Mutating a minibinder against a Pseudomonas DUF551 domain-containing protein

Target sequence: MSFWQSIATAPKDGTEIILRRGDRVTSGAWIVWSNSESEFTSTGVYLGMVEYDSGTSWSSWDGGFTDEEPPTHWQPLPKAHAD

Starting binder sequence: NELLRLYKKYQKGLSWKQRYIFIKIVKMLRRAGMSIDDLKKFADSLRKQFEKSKGKPVSIEEYFKLHGKVPFEKLNLSSRDKRRLFGLIVQFFQ

Modelled complex:
Amino acid sequence: MSFWQSIATAPKDGTEIILRRGDRVTSGAWIVWSNSESEFTSTGVYLGMVEYDSGTSWSSWDGGFTDEEPPTHWQPLPKAHAD
Amino acid sequence: NELLRLYKKYQKGLSWKQRYIFIKIVKMLRRAGMSIDDLKKFADSLRKQFEKSKGKPVSIEEYFKLHGKVPFEKLNLSSRDKRRLFGLIVQFFQ
Repeated sequence: MSFWQSIATAPKDGTEIILRRGDRVTSGAWIVWSNSESEFTSTGVYLGMVEYDSGTSWSSWDGGFTDEEPPTHWQPLPKAHAD
Repeated sequence: NELLRLYKKYQKGLSWKQRYIFIKIVKMLRRAGMSIDDLKKFADSLRKQFEKSKGKPVSIEEYFKLHGKVPFEKLNLSSRDKRRLFGLIVQFFQ
């Protein structure tokens, strides 16, 4: 039986899974990201990167999920057929 | 659509984090007015640099070489957005 589970129970450890929202079904994984910006002196000398935000998101093959339209369900990847 | 084709073409060999960052960069550049043809050139440059680095972190000097090939002056980007775009590109190579 195909087994759609609520996204609330999905693994968030980077495991590749099947994600769904309505008719959109694609593979993806939970990822950790940070946003940073370069910093310069008033004379233009590069000082490095300053993190201003961080978070986690569903990364998907088609790039189709956002915070406003997240996946709603998931299931494990199908196992390879045993020979 | 052409953006989905671009994502599919350039995702090979990337981690799920790199794919997420790549899509954010492309969306930001597209929103700033970059043409699809220029996005393809940019994606080609990122891909070539990624393959040369073999997925390892890229130094700031290597990023500058890549960045200098994109015509950012034509784009509707603030100075802060340019600094943030730079941050995304550095993260892509980490």

All structures and binding effects described here were predicted by computation, and none was measured.

Round 1. E73K, a charge reversal in a binder loop, was predicted to stabilize the complex. Neither side chain made lasting contact with the target. Elsewhere, binder F64 settled against target F40 and Y46, while binder R83 left F40. The effect may have been indirect, since no contact at position 73 explained it. This variant became the incumbent.

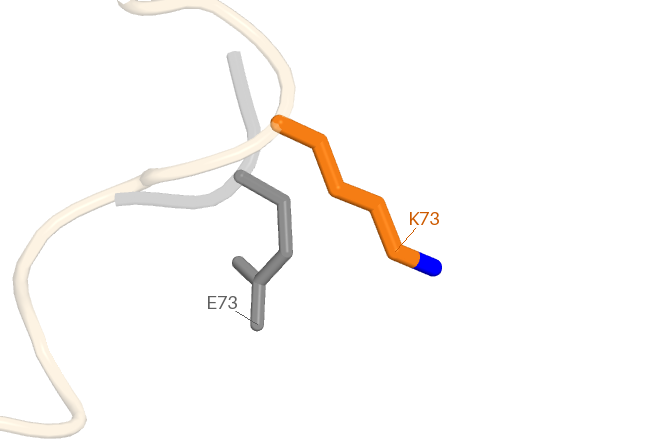
E73K, with no target residue near enough to draw; close-ups show the old side chain in gray, the new one in orange and target residues in blue. The close-ups each come from a single predicted structure, whose polar contacts are dashed; only those that persist from model to model count as bonds in the text.

Round 2. G87R and Q91H, both in helix 5, were predicted to destabilize the complex severely. Binder G87 had grazed target S36 and M49, and Q91 had hydrogen-bonded to the backbone of target S34. The variant could not be placed reliably on the target. Arginine may have been too bulky for the site, or histidine unable to keep the bond, and neither was retained.

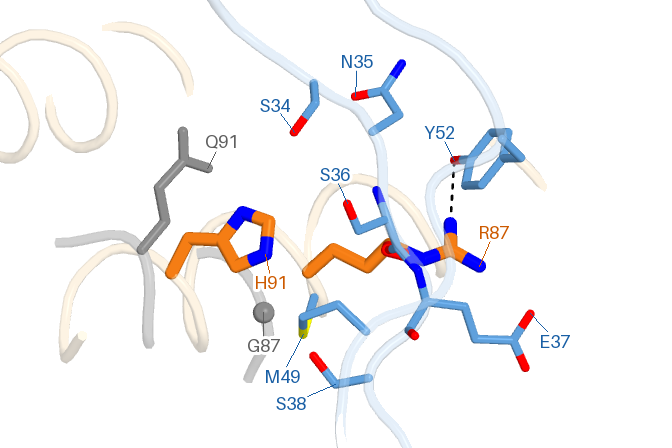
G87R and Q91H beside target S34 through S38, M49 and Y52.

Round 3. With Y7W in helix 1, the prediction was a less stable complex. The tyrosine had rested against target D62, whereas the tryptophan hydrogen-bonded to the backbone of target W61. Binder L4 lost target D62, and binder F64 lost target F40 and Y46. The new bond apparently did not repay the lost packing, and the incumbent stayed.

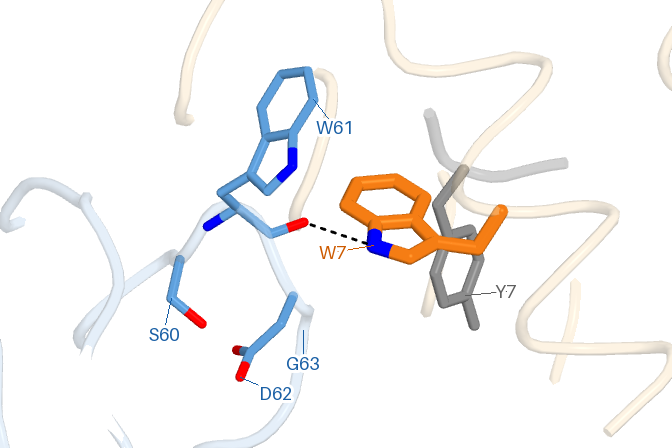
Y7W with target S60, W61, D62 and G63.

Round 4. Pairing Q11L, in a loop, with Y20I, in helix 2, brought a large predicted destabilization. Q11 had touched target W61 and hydrogen-bonded to its backbone; leucine, whose side chain cannot make that bond, lay against target D62. At position 20, isoleucine still met target I31, W33 and S59 but lost the tyrosine's packing and hydrogen bond with S57. The binder also shifted, its R19 gaining a bond to the target W61 backbone and its K24 losing one to target N35. Either mutation could have been responsible, and both were dropped.

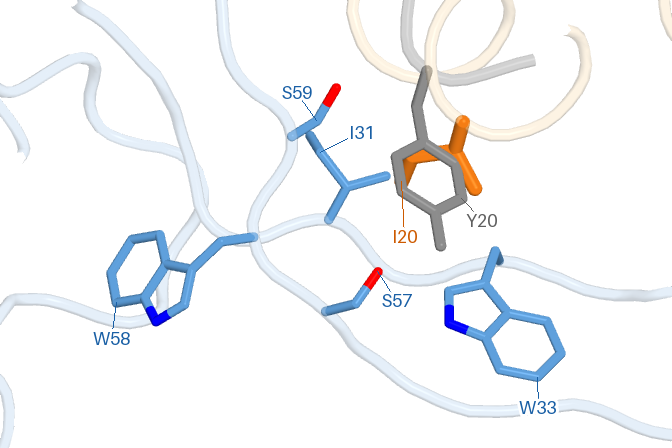
Y20I among target I31, W33, S57, W58 and S59.

Round 5. K24T in helix 2 and V90L in helix 5 were together predicted to destabilize the complex greatly. K24 had hydrogen-bonded to target N35, and V90 had only brushed target M49. No dependable bound arrangement emerged. Threonine was perhaps too short to reach N35, or leucine crowded M49. The incumbent was unchanged.

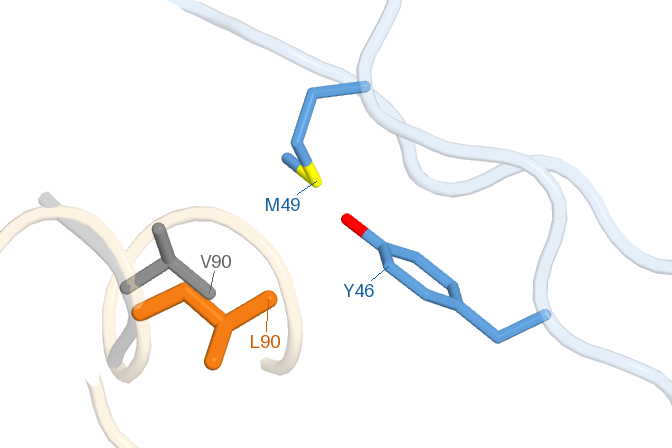
V90L near target Y46 and M49.

Round 6. A sharp loss of predicted complex stability followed R84M in helix 5. The arginine had lain against target E37 and Y52, forming a salt bridge with the first and a hydrogen bond with the second. Methionine offers a long side chain without the charge or hydrogen-bond donors, which probably explained why the variant found no convincing placement. R84 was kept.

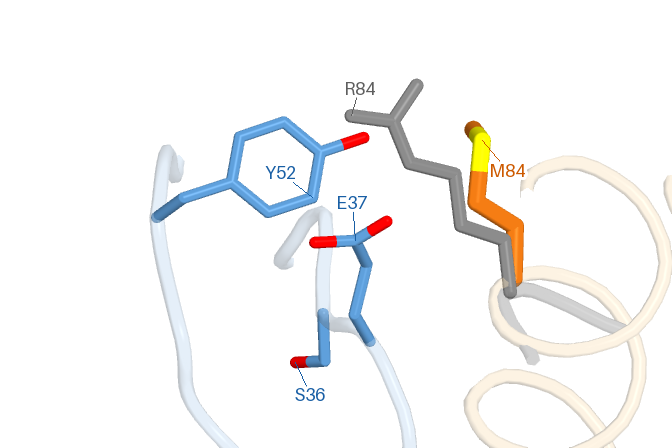
R84M with target S36, E37 and Y52.

Round 7. I23K in helix 2 and F86Y in helix 5 left the predicted stability of the complex about the same. Lysine kept the isoleucine's contact with target G63 and added a hydrogen bond to the backbone of target S60. F86 had nestled against target S38, Y46 and M49, but the more polar tyrosine held no consistent contact. Binder Q91 gained a bond to target S34, and binder F64 lost target Y46. Gains and losses may have cancelled, and the pair was not adopted.

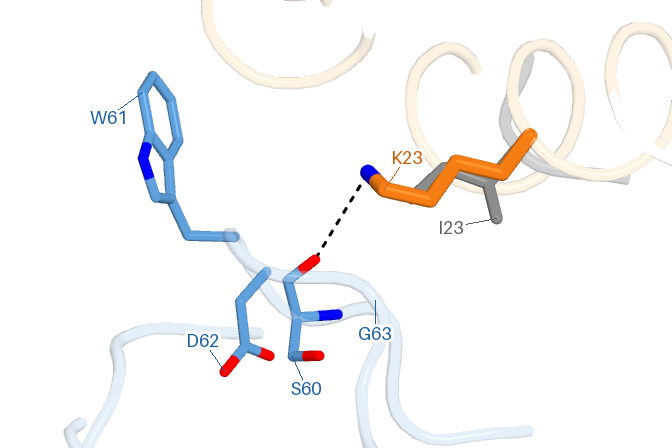
I23K beside target S60, W61, D62 and G63.

Round 8. Y20I, this time alone, was predicted to destabilize the complex strongly and was discarded. The tyrosine had covered target strand residues I31, W33, S57 and S59, hydrogen-bonding to S57, and without it the binding geometry was uncertain. A short, branched side chain apparently could not stand in for the ring and hydroxyl. This mutation was enough to produce a loss like that of round 4, although it did not show Q11L to be harmless.

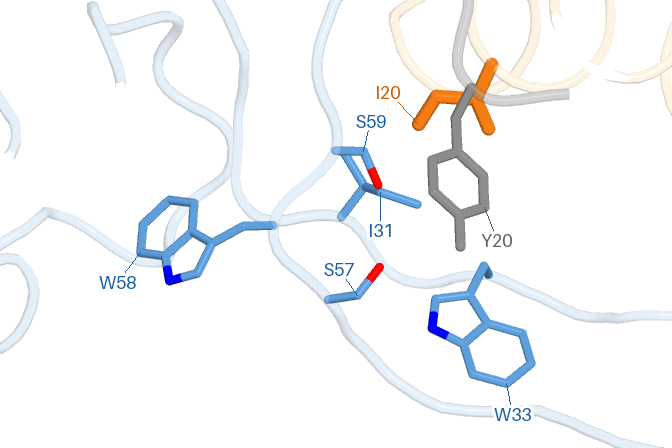
Y20I with target I31, W33, S57, W58 and S59.

Round 9. The helix 2 mutations W16R and R19Q gave a far less stable complex in the prediction. Binder W16 had contacted target E16, S27, G28, A29, S59, S60 and W61, with its backbone hydrogen-bonded to S59. Binder R19 had only skimmed target S59 and W61. The variant had no trustworthy bound model and was set aside. Losing the broad indole ring seemed the likelier cause, though the two mutations were not separated.

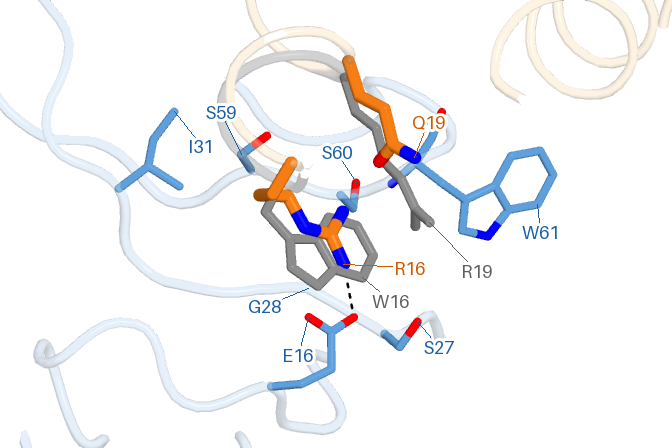
W16R and R19Q amid target E16, S27, G28, I31, S59, S60 and W61.

Round 10. R5N in helix 1 was predicted to stabilize the complex. Position 5 had no persistent target contact before or after. Nearby, binder Y7 gained a hydrogen bond to the backbone of target S60 and packing against target W61 and G63, while binder L4 left target D62. The mutation may have altered how helix 1 sat against this target loop. It joined E73K in the incumbent.

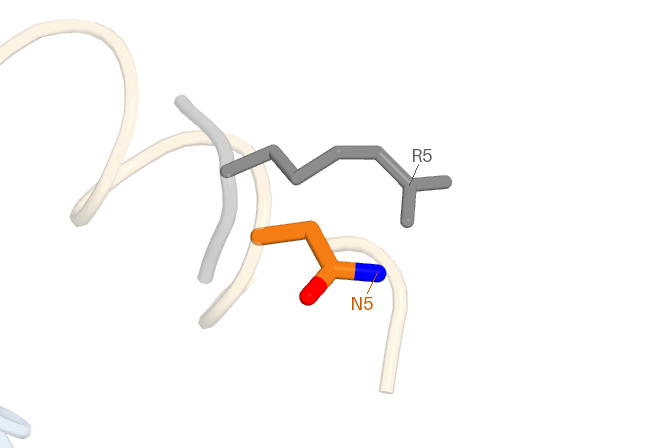
R5N, with no target residue close enough to show.

Round 11. S45D in helix 3 made no appreciable difference to the predicted stability of the complex. Neither serine nor aspartate engaged the target. A salt bridge between binder R80 and target E37 disappeared, apparently at little cost, and the incumbent kept its serine.

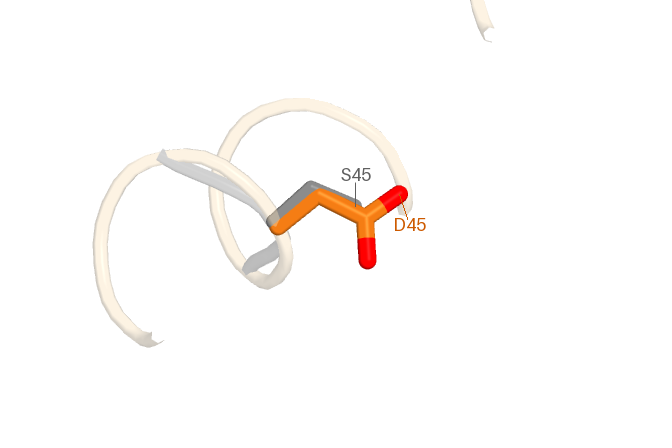
S45D, with no target residue within drawing distance.

Round 12. W16F in helix 2 was predicted to destabilize the complex drastically. The tryptophan's extensive contacts, including those with target S27 through A29 and S59 through W61, gave way to a model with no well-defined binding mode. Aromatic character alone was evidently insufficient, which suggested that the site needed the size and shape of an indole. Binder W16 stayed.

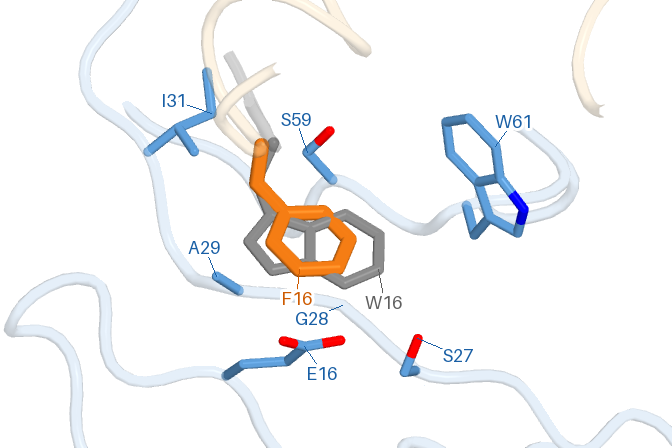
W16F among target E16, S27, G28, A29, I31, S59 and W61.

Round 13. Combining L4I in helix 1 with F64K in helix 4 lowered the complex's predicted stability. L4 had touched target G63, which isoleucine did not. At position 64, lysine kept target F40 and hydrogen-bonded to the backbone of target G44, but lost the phenylalanine's contact with target Y46. Binder F86 picked up F40, while binder Y7 lost target S60, W61 and D62. Poorer packing at either site could have been the cause, and neither mutation was carried forward.

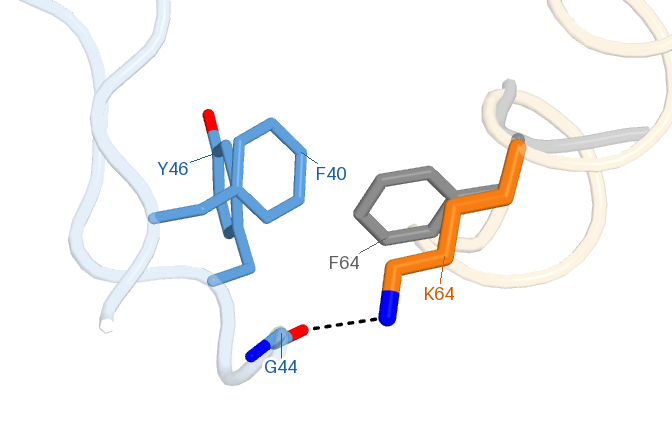
F64K with target F40, G44 and Y46.

Round 14. For Y20H in helix 2, the predicted destabilization was large. Histidine preserved the packing against target I31, W33 and S59, but lost S57 and hydrogen-bonded to S59 instead. Contacts along the target's S60 to G63 loop were also reshuffled. The smaller ring probably could not match the reach of the tyrosine hydroxyl, and the incumbent held.

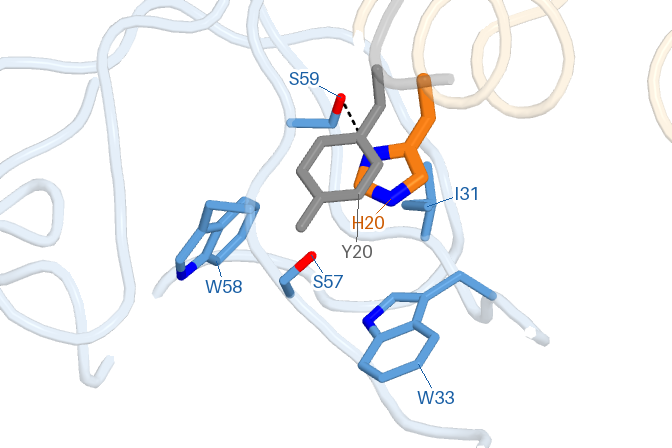
Y20H beside target I31, W33, S57, W58 and S59.

Round 15. Y20D, at the same position, was predicted to destabilize the complex heavily. Aspartate touched target I31 and S59 and hydrogen-bonded to S59, but reached neither W33 nor S57. A small, charged group seemed poorly suited to this partly hydrophobic surface. Isoleucine, histidine and aspartate had all failed to reproduce the S57 bond, which pointed to a need for the full tyrosine side chain. Y20 remained.

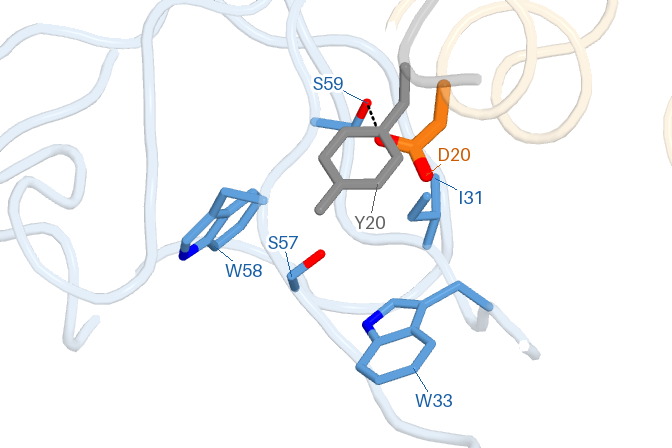
Y20D near target I31, W33, S57, W58 and S59.

Round 16. F64A in helix 4 was predicted to destabilize the complex and was not kept. Alanine reached neither target F40 nor Y46, against which the phenylalanine had packed. This suggested that the aromatic cluster contributed, though less than binder W16 or Y20. Binder Y7 and K8 also lost contacts with the target's S60 to G63 loop, so the cost may not have been purely local.

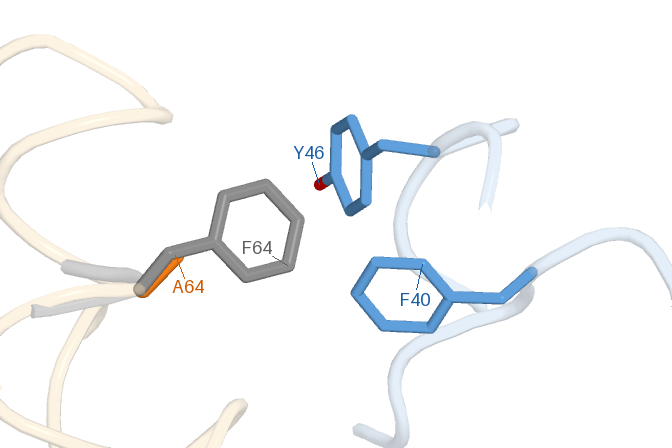
F64A with target F40 and Y46.

Round 17. Introducing K17F into helix 2 made the modelled complex much less stable. The lysine had lain along target I31 and hydrogen-bonded to the backbone of target V32. A rigid phenyl ring cannot donate that bond and may have fitted poorly, but the variant's position was too uncertain to tell. The incumbent kept K17.

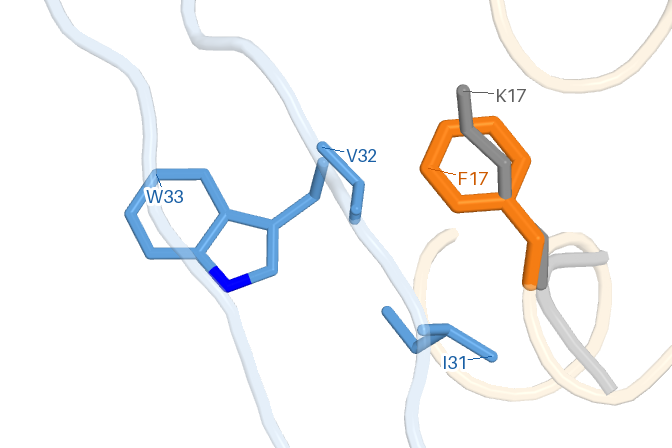
K17F, with the variant laid onto the earlier design's pose, beside target I31, V32 and W33.

Round 18. R84Q in helix 5 was predicted to destabilize the complex by a wide margin. Glutamine retained the packing and hydrogen bond with target Y52 but lost target E37, salt bridge included. Binder Y7 also lost target S60, W61 and G63. Taken with R84M, this implied that the positive charge facing E37 mattered, and that a bond to Y52 could not replace it. The arginine stayed.

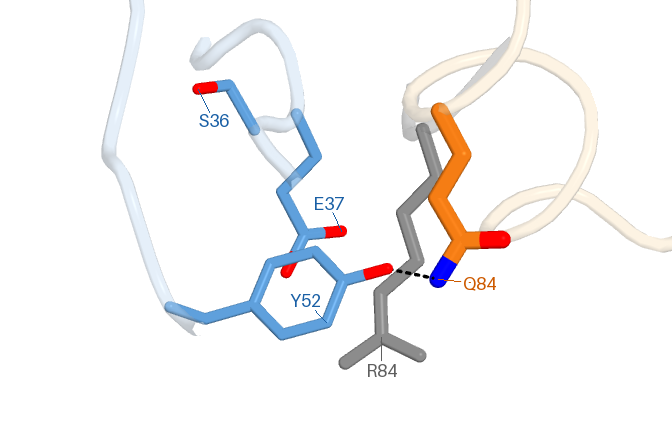
R84Q beside target S36, E37 and Y52.

Round 19. Y7L in helix 1 and G87A in helix 5 were together predicted to stabilize the complex. Leucine kept only target D62, giving up the tyrosine's contacts with S60, W61 and G63. Binder L4 and I23 now met target W61, however, and binder K27 bonded to the G63 backbone. Where glycine had scarcely reached the target, alanine fitted against its S36, E37 and M49 and made a backbone hydrogen bond to its S38. Binder K8, K17 and F64 lost packing with target D62, I31 and Y46, respectively. Alanine may have filled a small gap and steadied the helix, but neither mutation was tested alone. Both entered the incumbent.

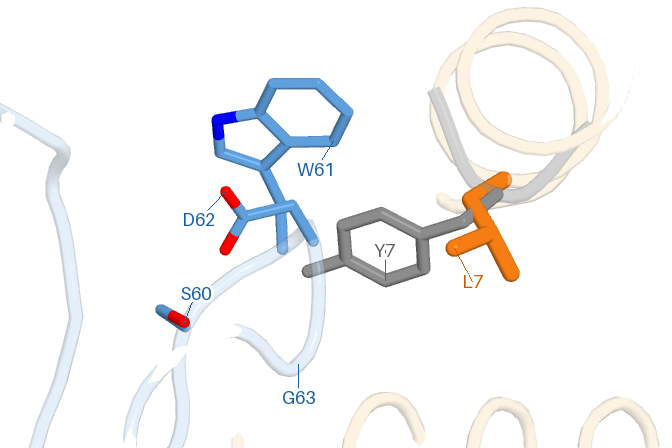
Y7L with target S60, W61, D62 and G63.

The best design carried R5N, Y7L, E73K and G87A, and was predicted to form a far more stable complex than the starting binder.

Final binder sequence: NELLNLLKKYQKGLSWKQRYIFIKIVKMLRRAGMSIDDLKKFADSLRKQFEKSKGKPVSIEEYFKLHGKVPFKKLNLSSRDKRRLFALIVQFFQ

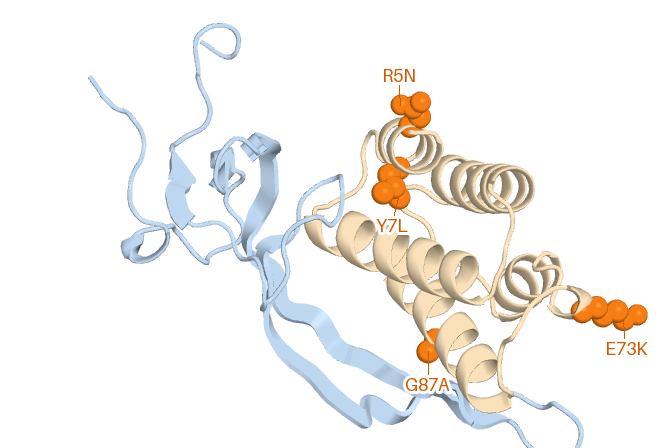
The whole final complex, with the target in pale blue, the binder in pale orange and side chains that differ from the start as orange spheres.

Against this target, the predictions favored a binder anchored through helices 2 and 5. Helix 2 needed tryptophan at position 16 to span the target surface around S27 to A29 and S59 to W61, tyrosine at 20 to cover target I31 and W33 while bonding to S57, and lysine at 17 to reach the target V32 backbone. Helix 5 needed arginine at 84, facing target E37 and Y52. Phenylalanine at 64 in helix 4 added support against target F40.

The predictions also favored alanine at 87 together with leucine at 7, along with asparagine at 5 and lysine at 73, which presumably acted indirectly. They argued against shrinking the binder's aromatic residues at 16, 20 or 64, neutralizing 84, or placing phenylalanine at 17 or tryptophan at 7. A bulky residue at 87 or 90, and the loss of hydrogen bonds from binder Q11, K24 or Q91, also looked worth avoiding, although that evidence came only from paired mutations.